Side-chain swaps in an antibody Fv against a bacterial toxin

The target was a bacterial toxin, or possibly one domain of it: MKTIVWDNEKNLKLKAERGVSFEDVLFHIMRGDILDLLGHPGKKHKHQQLMVVRINDYAYLVPFVETENEILLKTIIPSRKATKNYLSEDE

The starting antibody Fv had these heavy and light chains: VH: QVQLQQSGPRLVRPSQTLSLTCAISGDSVTGKGLRWNWIRQSPSRGLEWLGYTRYTSEWQNDYAVSVKSRITVNPDTSRNQFTLQLNSVTPEDTALYYCARRRIGMSFYYWGQGTLVTVSS VL: QSALTQPASVSGSPGQSITISCTGTSSVVVFMNLLSWYQQHPDKAPKVLLYYVNKRPSGVSSRFSGSKSGNTASLTISGLQAEDQADYHCSSYAPSSGFVFGGGTKLTVL

This is the structural model for those sequences.
Amino acid sequence: MKTIVWDNEKNLKLKAERGVSFEDVLFHIMRGDILDLLGHPGKKHKHQQLMVVRINDYAYLVPFVETENEILLKTIIPSRKATKNYLSEDE
Amino acid sequence: QVQLQQSGPRLVRPSQTLSLTCAISGDSVTGKGLRWNWIRQSPSRGLEWLGYTRYTSEWQNDYAVSVKSRITVNPDTSRNQFTLQLNSVTPEDTALYYCARRRIGMSFYYWGQGTLVTVSS
Amino acid sequence: QSALTQPASVSGSPGQSITISCTGTSSVVVFMNLLSWYQQHPDKAPKVLLYYVNKRPSGVSSRFSGSKSGNTASLTISGLQAEDQADYHCSSYAPSSGFVFGGGTKLTVL
């Protein structure tokens, strides 16, 4: 089983600046709130993938990098577009 | 109605390149939120995802690790189609090949009819 | 490749309910919410029955239902019919491999 890990300093910044943490992401991953996996759109991060994660009726893009033994979470990006695309559950 | 129509040769010699084409009707290869995939099926490995291409502001690809060094998936906007190239094939690449469309948040809902490709020396 | 494990075969009689299991290894357990089920008749492409474990696309009979507990997902077919005789595949995501499929289950309707 791969371990989910993150940078603790980045996590503190996310808590302070965005009110969301990697612990929140991990909790919702464990609850089965992963909605999709996407390729990263930026040229800097072409080898990263994005999880789309539901947290409190909102969708977040969570870039991550996979190694043999780990999934490293990079950041947490609130997304209005993903919220509309994945959480408009009508139909 | 979205339909995917496959074409390409059914016999390929070892060490050569396997090339298959998937023509799209009822949709656009540049369609937003769409991923254009290749999947193959064999008795020994079952269904096996190979990779996709998609368009955002540019073309982006993602490939299965098992074939990443040998695979290319190319779009063709003028013909509204996409192709699979698999280089340096061996008999282990013998399989029934499918193209398939995946939309963001959904599974592989539209599939081509399948093309059985035999790689034999 | 770490995989999704399915029984090789199951059988049932018309009108019965049957269940097909799909068990993920540790490499796929994190992504089991993305699990889908496909039906495949001989010489045909797979057809999606369920996605997100239990969501039915338009046009799929309500006789097909899905559930998940831990690393095991289940497809249940109620009111079994002769045309349900087919192969059934589950799929999910494994980051090191992309999408992965189970080995398939042959359903025989007696």
């Amino acid at each position: 089983m791969k371990t989910i890990v993150w940078d603790n300093e980045k996590n503190l910044k996310l808590k302070a600046e965005r009110g969301v943490s990697f612990e929140d992401v991990l909790f919702h991953i464990m609850r089965g709130d992963i909605l999709d996996l996407l390729g990263h759109p930026g040229k800097k991060h072409k080898h990263q993938q994005l999880m789309v994660v539901r947290i409190n009726d909102y969708a977040y893009l969570v870039p991550f990098v996979e190694t043999e033994n780990e999934i490293l979470l990079k950041t947490i990006i609130p997304s209005r577009k993903a919220t509309k695309n994945y959480l408009s559950e009508d139909e | 109605q979205v339909q995917l129509q496959q074409s390409g040769p059914r016999l390929v010699r070892p060490s050569q390149t396997l090339s298959l084409t998937c023509a799209i009707s009822g949709d656009s290869v540049t369609g937003k939120g769409l991923r254009w995939n290749w999947i193959r099926q064999s008795p020994s490995r079952g269904l096996e995802w190979l990779g996709y291409t998609r368009y955002t502001s540019e073309w982006q690809n993602d490939y299965a690790v098992s074939v990443k060094s040998r695979i290319t998936v190319n779009p063709d906007t003028s013909r509204n189609q996409f192709t699979l190239q698999l280089n340096s094939v061996t008999p282990e690449d013998t399989a029934l090949y499918y193209c398939a469309r995946r939309r963001i948040g959904m599974s592989f809902y539209y599939w081509g009819q399948g093309t059985l490709v035999t790689v034999s020396s | 490749q770490s995989a999704l494990t399915q029984p090789a075969s199951v059988s049932g009689s018309p009108g019965q309910s049957i269940t097909i299991s799909c068990t993920g290894t540790s490499s796929v357990v994190v992504f089991m919410n993305l699990l889908s089920w496909y039906q495949q008749h001989p010489d045909k492409a797979p057809k999606v029955l369920l996605y997100y474990v239990n969501k039915r696309p338009s046009g799929v009979s309500s006789r097909f239902s899905g559930s998940k507990s831990g690393n095991t997902a289940s497809l249940t077919i109620s009111g079994l019919q002769a045309e349900d005789q087919a192969d059934y595949h589950c799929s999910s995501y494994a980051p090191s491999s992309g999408f992965v499929f189970g080995g398939g289950t042959k359903l025989t309707v007696l």

Binder residues carry H: or L: for their chain, and toxin residues have no prefix. Numbering runs sequentially along each chain and follows no antibody scheme.

The site included a strand running from L35 to G39, with acidic D36 set among leucines and I34 in the loop just before it. Other strands supplied Q49, F64, E66 and I71, helices supplied I29, K81, N85 and Y86, and the chain ends added M1, K2 and E91.

All structures and outcomes here were computed, and none was measured at the bench. The starting Fv could not be placed reliably on the toxin. Each variant was built on the best design so far, the template, and compared with it.

With L:F31->Y + L:P95->S, predicted binding got better, and this variant became the template. The tyrosine, in CDR-L1, lay against I34 and L37 and hydrogen bonded to E66. The serine, in CDR-L3, bonded to K2 and E66. Each swap put a hydroxyl near charged groups beside a hydrophobic patch, which plausibly helped settle the complex, but their contributions could not be separated.

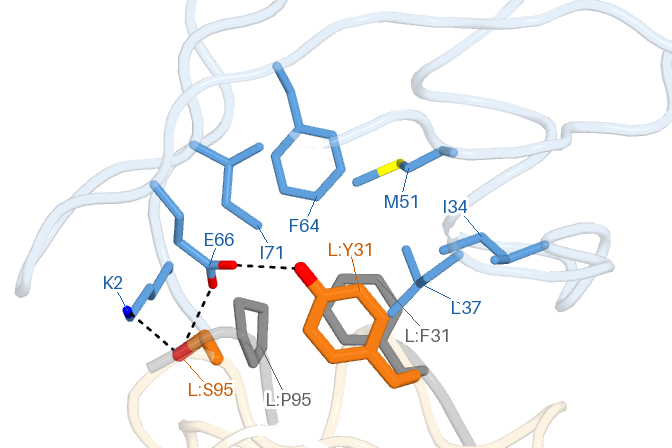
L:F31->Y + L:P95->S, with old side chains in gray, new ones in orange, and toxin residues including K2, I34, L37 and E66 in blue. These views use one predicted model apiece and draw its polar contacts as dashes; the description keeps to bonds found in a majority of the models.

Consider H:I104->V. Modelled affinity was about the same, so the template stayed. This CDR-H3 residue rested on Y86 as either isoleucine or valine, suggesting that the contact did not need the extra carbon.

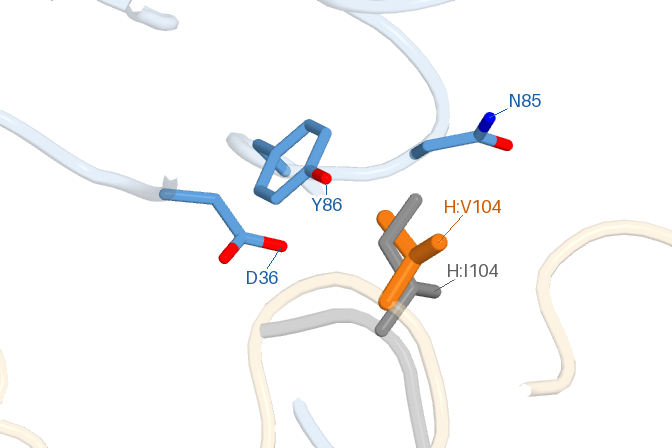
H:I104->V beside toxin D36, N85 and Y86.

The pair H:I104->V + L:Y31->N was flagged for a large drop in predicted affinity and was discarded. The Fv no longer had a dependable position on the toxin. Since the valine had been harmless alone, the likely culprit was the asparagine, which can hydrogen bond but has no broad ring to cover I34 and L37.

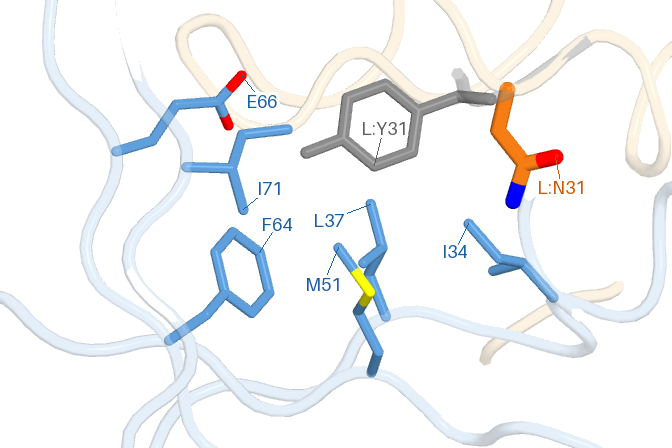
L:Y31->N, laid onto the template's pose, near toxin I34, L37 and E66.

The calculations indicated that H:G105->W + L:S95->E strongly disfavored complex formation, and neither swap was kept. No convincing arrangement emerged. In the template, the CDR-H3 glycine had just grazed D36 and Y86, where a tryptophan may not have fitted. The glutamate replaced a serine bonded to K2 and E66, and could have repelled the latter. Either swap might have been enough.

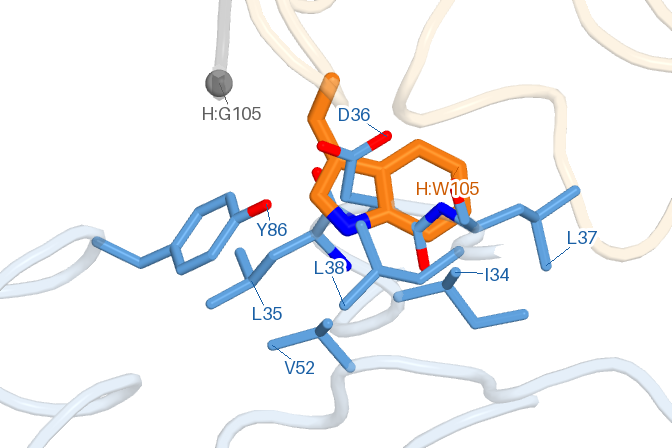
H:G105->W, superimposed on the template's pose, with toxin L35, D36, L38 and Y86.

In the H:K32->D variant, predicted recognition of the toxin improved, and the swap was carried forward. The CDR-H1 lysine had had no lasting partner, whereas the aspartate formed a salt bridge with K81. Reversing the charge near a toxin lysine was the natural explanation. H:I104 also gained a contact with N85.

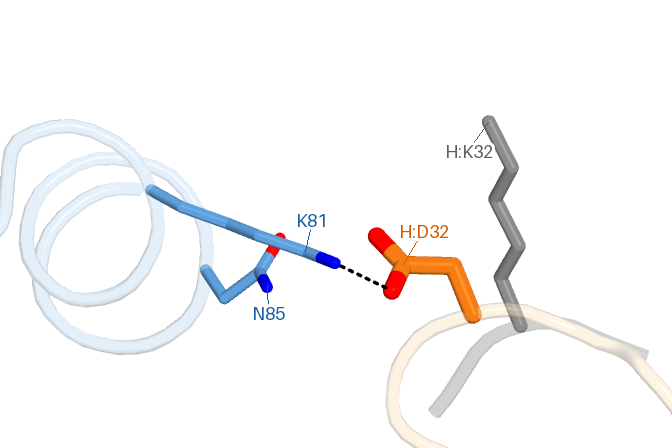
H:K32->D with toxin K81 and N85.

When it came to L:Y52->R + L:Y93->H, computed binding got worse, and the template stood. In CDR-L2, L:Y52 had lain on L35 and bonded to its backbone, while the arginine only brushed L35 and Y86. In CDR-L3, the histidine kept the contact with L37 but lost the bond to Q49. The Fv shifted, and H:I104 came off N85. Both tyrosines had combined packing with a hydrogen bond, and either loss could have mattered.

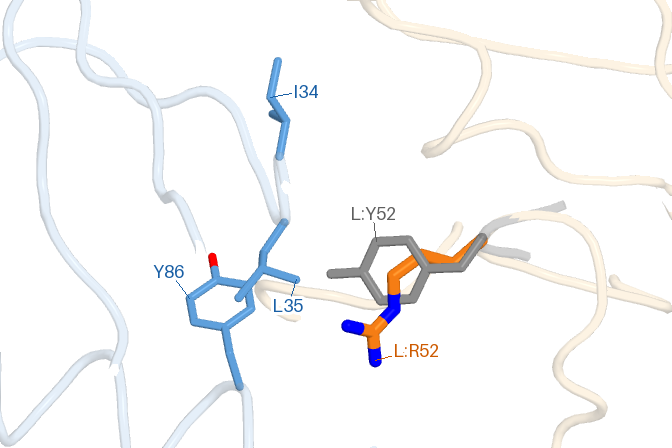
L:Y52->R next to toxin I34, L35 and Y86.

Take L:Y31->L. Expected affinity fell far below the template's, so the tyrosine stayed. Its ring had covered I34 and L37, and with leucine the complex could not be modelled with any certainty. Hydrophobic character alone apparently did not suffice here.

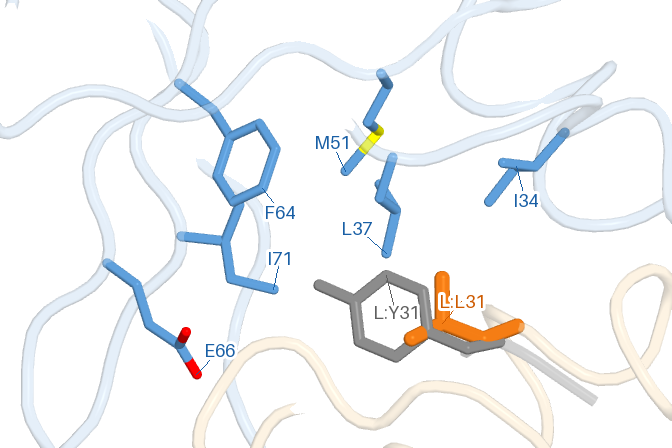
L:Y31->L among toxin I34, L37, M51, F64, E66 and I71.

For H:R35->A + L:S95->G, the affinity prediction came back essentially flat, and the template was unchanged. The alanine, in CDR-H1, gave up a salt bridge with D36 and a bond to the L37 backbone. The glycine traded the serine's bonds to K2 and E66 for one from its own backbone to Q49. Meanwhile the H:G105 backbone bonded to D36, and L:L34 moved its contact from L37 to D36. These gains may have offset the losses; in any case, even an attractive salt bridge was dispensable in this combination.

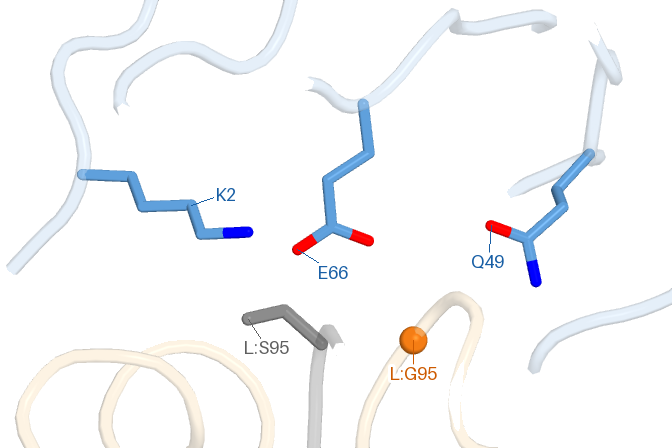
L:S95->G with toxin K2, Q49 and E66.

By the calculations, L:Y31->I weighed heavily against complex formation, and it was dropped. As with leucine, no well-defined complex remained. A second aliphatic shape faring so poorly suggested that the surface at I34 and L37 called for the reach and flat face of a ring.

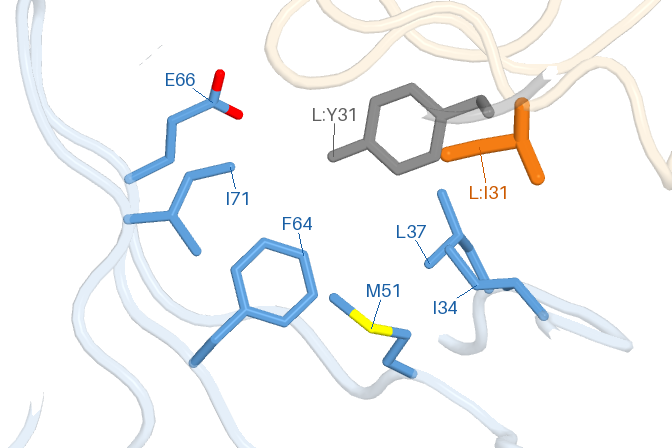
L:Y31->I and the toxin surface around I34, L37, F64 and E66.

In the H:R35->I + L:Y31->G variant, modelled recognition was far poorer than in the template, which was retained. The swaps removed the arginine that had engaged D36 and L37 and the ring that had covered I34 and L37, and the Fv found no settled orientation. The earlier results pointed toward the glycine, though isoleucine at H:35 was never tested alone.

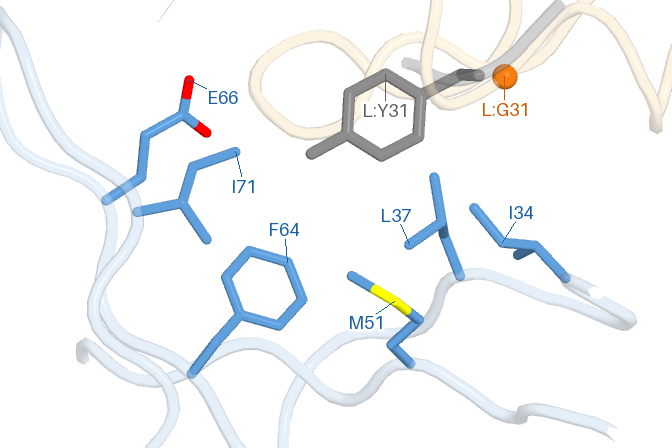
L:Y31->G near toxin I34, L37, M51 and E66.

As for H:D32->P + L:Y31->F, predicted binding got worse, and the pair was set aside. The proline lost the salt bridge to K81, which could account for the decline, although the swaps were not separated. The phenylalanine still lay on I34 and L37, and L:L34 picked up D36. That the complex held together supported the case for a ring at L:31. The value of the hydroxyl stayed uncertain, since this template showed no steady bond from L:Y31 to E66.

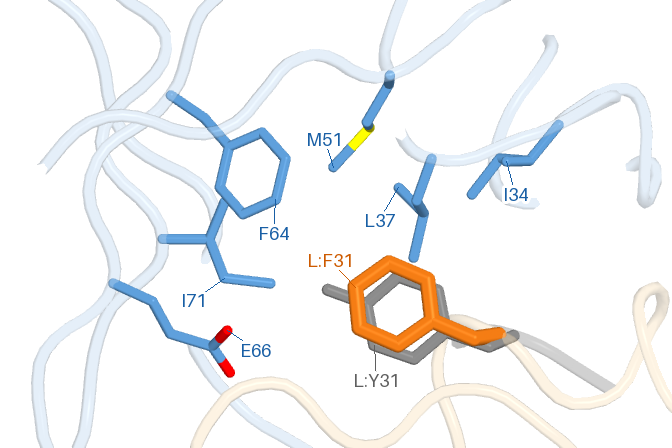
L:Y31->F alongside toxin I34, L37, F64 and E66.

Consider H:G33->V + L:V28->D. Predicted affinity rose greatly, and this variant became the template. Neither old residue had touched the toxin consistently. The new CDR-H1 valine leaned on N85, while the CDR-L1 aspartate sat close to E66, a pairing of like charges that did not explain a gain. Nearby, however, L:S27 now met K2 and L:V29 met M1, and across the interface the H:G105 backbone bonded to D36. The benefit may have come from the valine's packing, from an adjustment of CDR-L1 against the toxin's N-terminus, or from both.

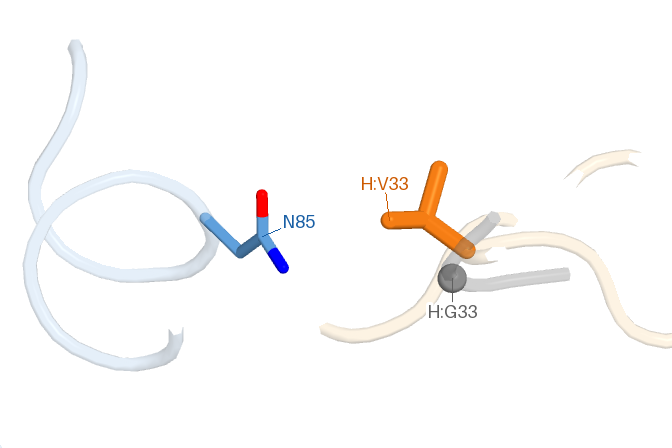
H:G33->V beside toxin N85.

L:L34->K registered a steep fall in computed affinity and was not kept. This CDR-L1 leucine had nestled against the toxin's I34, L35 and L37, and with lysine there was no trustworthy placement. Burying a charge among those hydrophobic side chains was probably too costly.

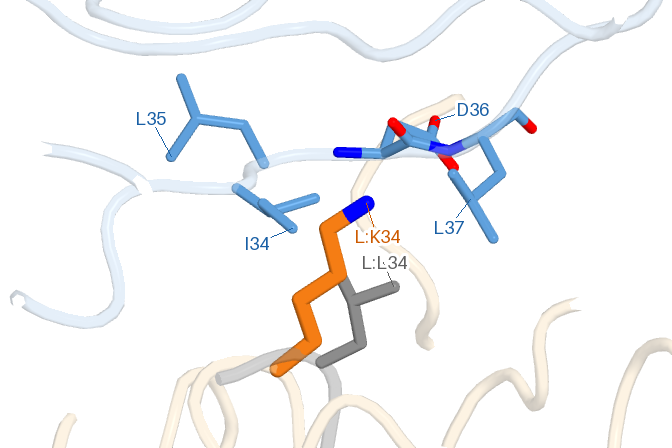
L:L34->K, overlaid on the template's pose, with toxin I34, L35, D36 and L37.

The calculations indicated that L:Y52->T disfavored complex formation, so the template stayed. Threonine, presumably too short, kept neither the packing on L35 nor the bond to its backbone, and L:Y31 also lost touch with I34. This single swap showed that the tyrosine at L:52 mattered in the model on its own account.

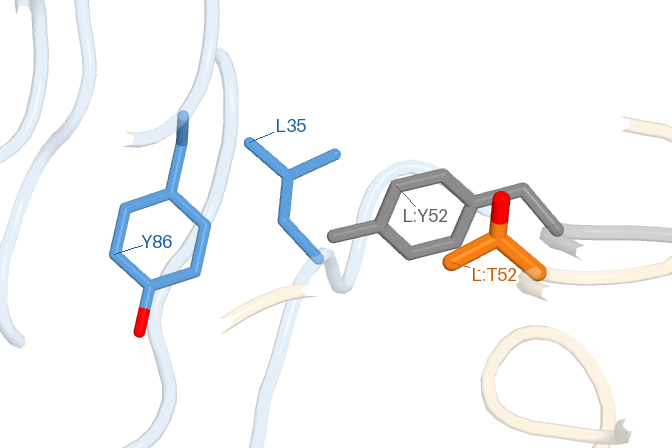
L:Y52->T with toxin L35 and Y86.

In the L:V30->M + L:Y52->R variant, predicted recognition was poorer, and the template was kept. The CDR-L1 methionine preserved the valine's contacts with I29 and I34, left M1, and reached M51 and I71. L:S26 gained a backbone bond to M1, and L:L34 a contact with D36. The arginine, though, lay on L35 without bonding to its backbone, and L:Y31 slipped off I34. Every variant that replaced L:Y52 had lost that bond and declined, so the arginine was the likelier cause, and the methionine's own effect remained unknown.

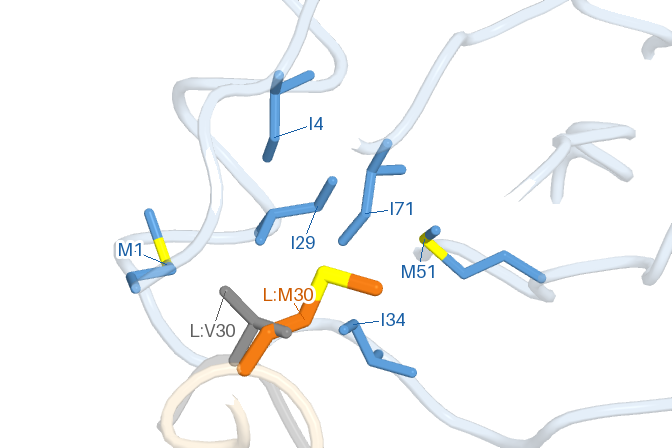
L:V30->M amid toxin M1, I29, I34, M51 and I71.

The best design overall, predicted to bind far better than the start, carried H:K32->D + H:G33->V + L:V28->D + L:F31->Y + L:P95->S and gave a confidently modelled interface: VH: QVQLQQSGPRLVRPSQTLSLTCAISGDSVTGDVLRWNWIRQSPSRGLEWLGYTRYTSEWQNDYAVSVKSRITVNPDTSRNQFTLQLNSVTPEDTALYYCARRRIGMSFYYWGQGTLVTVSS VL: QSALTQPASVSGSPGQSITISCTGTSSDVVYMNLLSWYQQHPDKAPKVLLYYVNKRPSGVSSRFSGSKSGNTASLTISGLQAEDQADYHCSSYASSSGFVFGGGTKLTVL

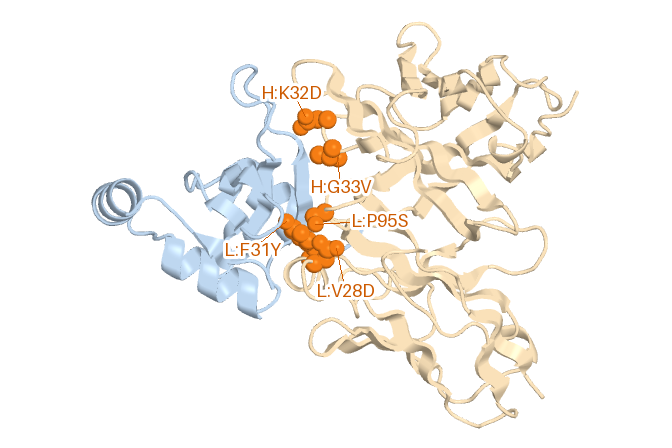
The whole final complex, with the toxin in pale blue, the Fv in pale orange, and side chains that differ from the start as orange spheres.

Taken together, the predictions favored a light chain that covered the toxin's I34, L35 and L37. That meant an aromatic ring at L:31, with tyrosine in the best designs, a hydrophobic leucine at L:34, and a tyrosine at L:52 able to reach the L35 backbone. Around these, L:V30 met M1, I29 and I34, L:N33 bonded to the backbone of G32 and I34, and L:Y93 spanned L37 and Q49, though none of the three was tested alone. Small residues, serine or glycine, appeared to suit L:95.

On the heavy chain, the predictions favored an acid at H:32 facing K81 and accepted isoleucine or valine at H:104 on Y86. Valine at H:33, against N85, was favored jointly with aspartate at L:28. H:R101 and H:R103 formed salt bridges with E91 but were never varied, while the bridge from H:R35 to D36 seemed replaceable.

The predictions argued against small or aliphatic residues at L:31, lysine at L:34, and swaps that cost L:52 its hydrogen bond. Bulk at H:105 together with an acid at L:95 was also strongly disfavored.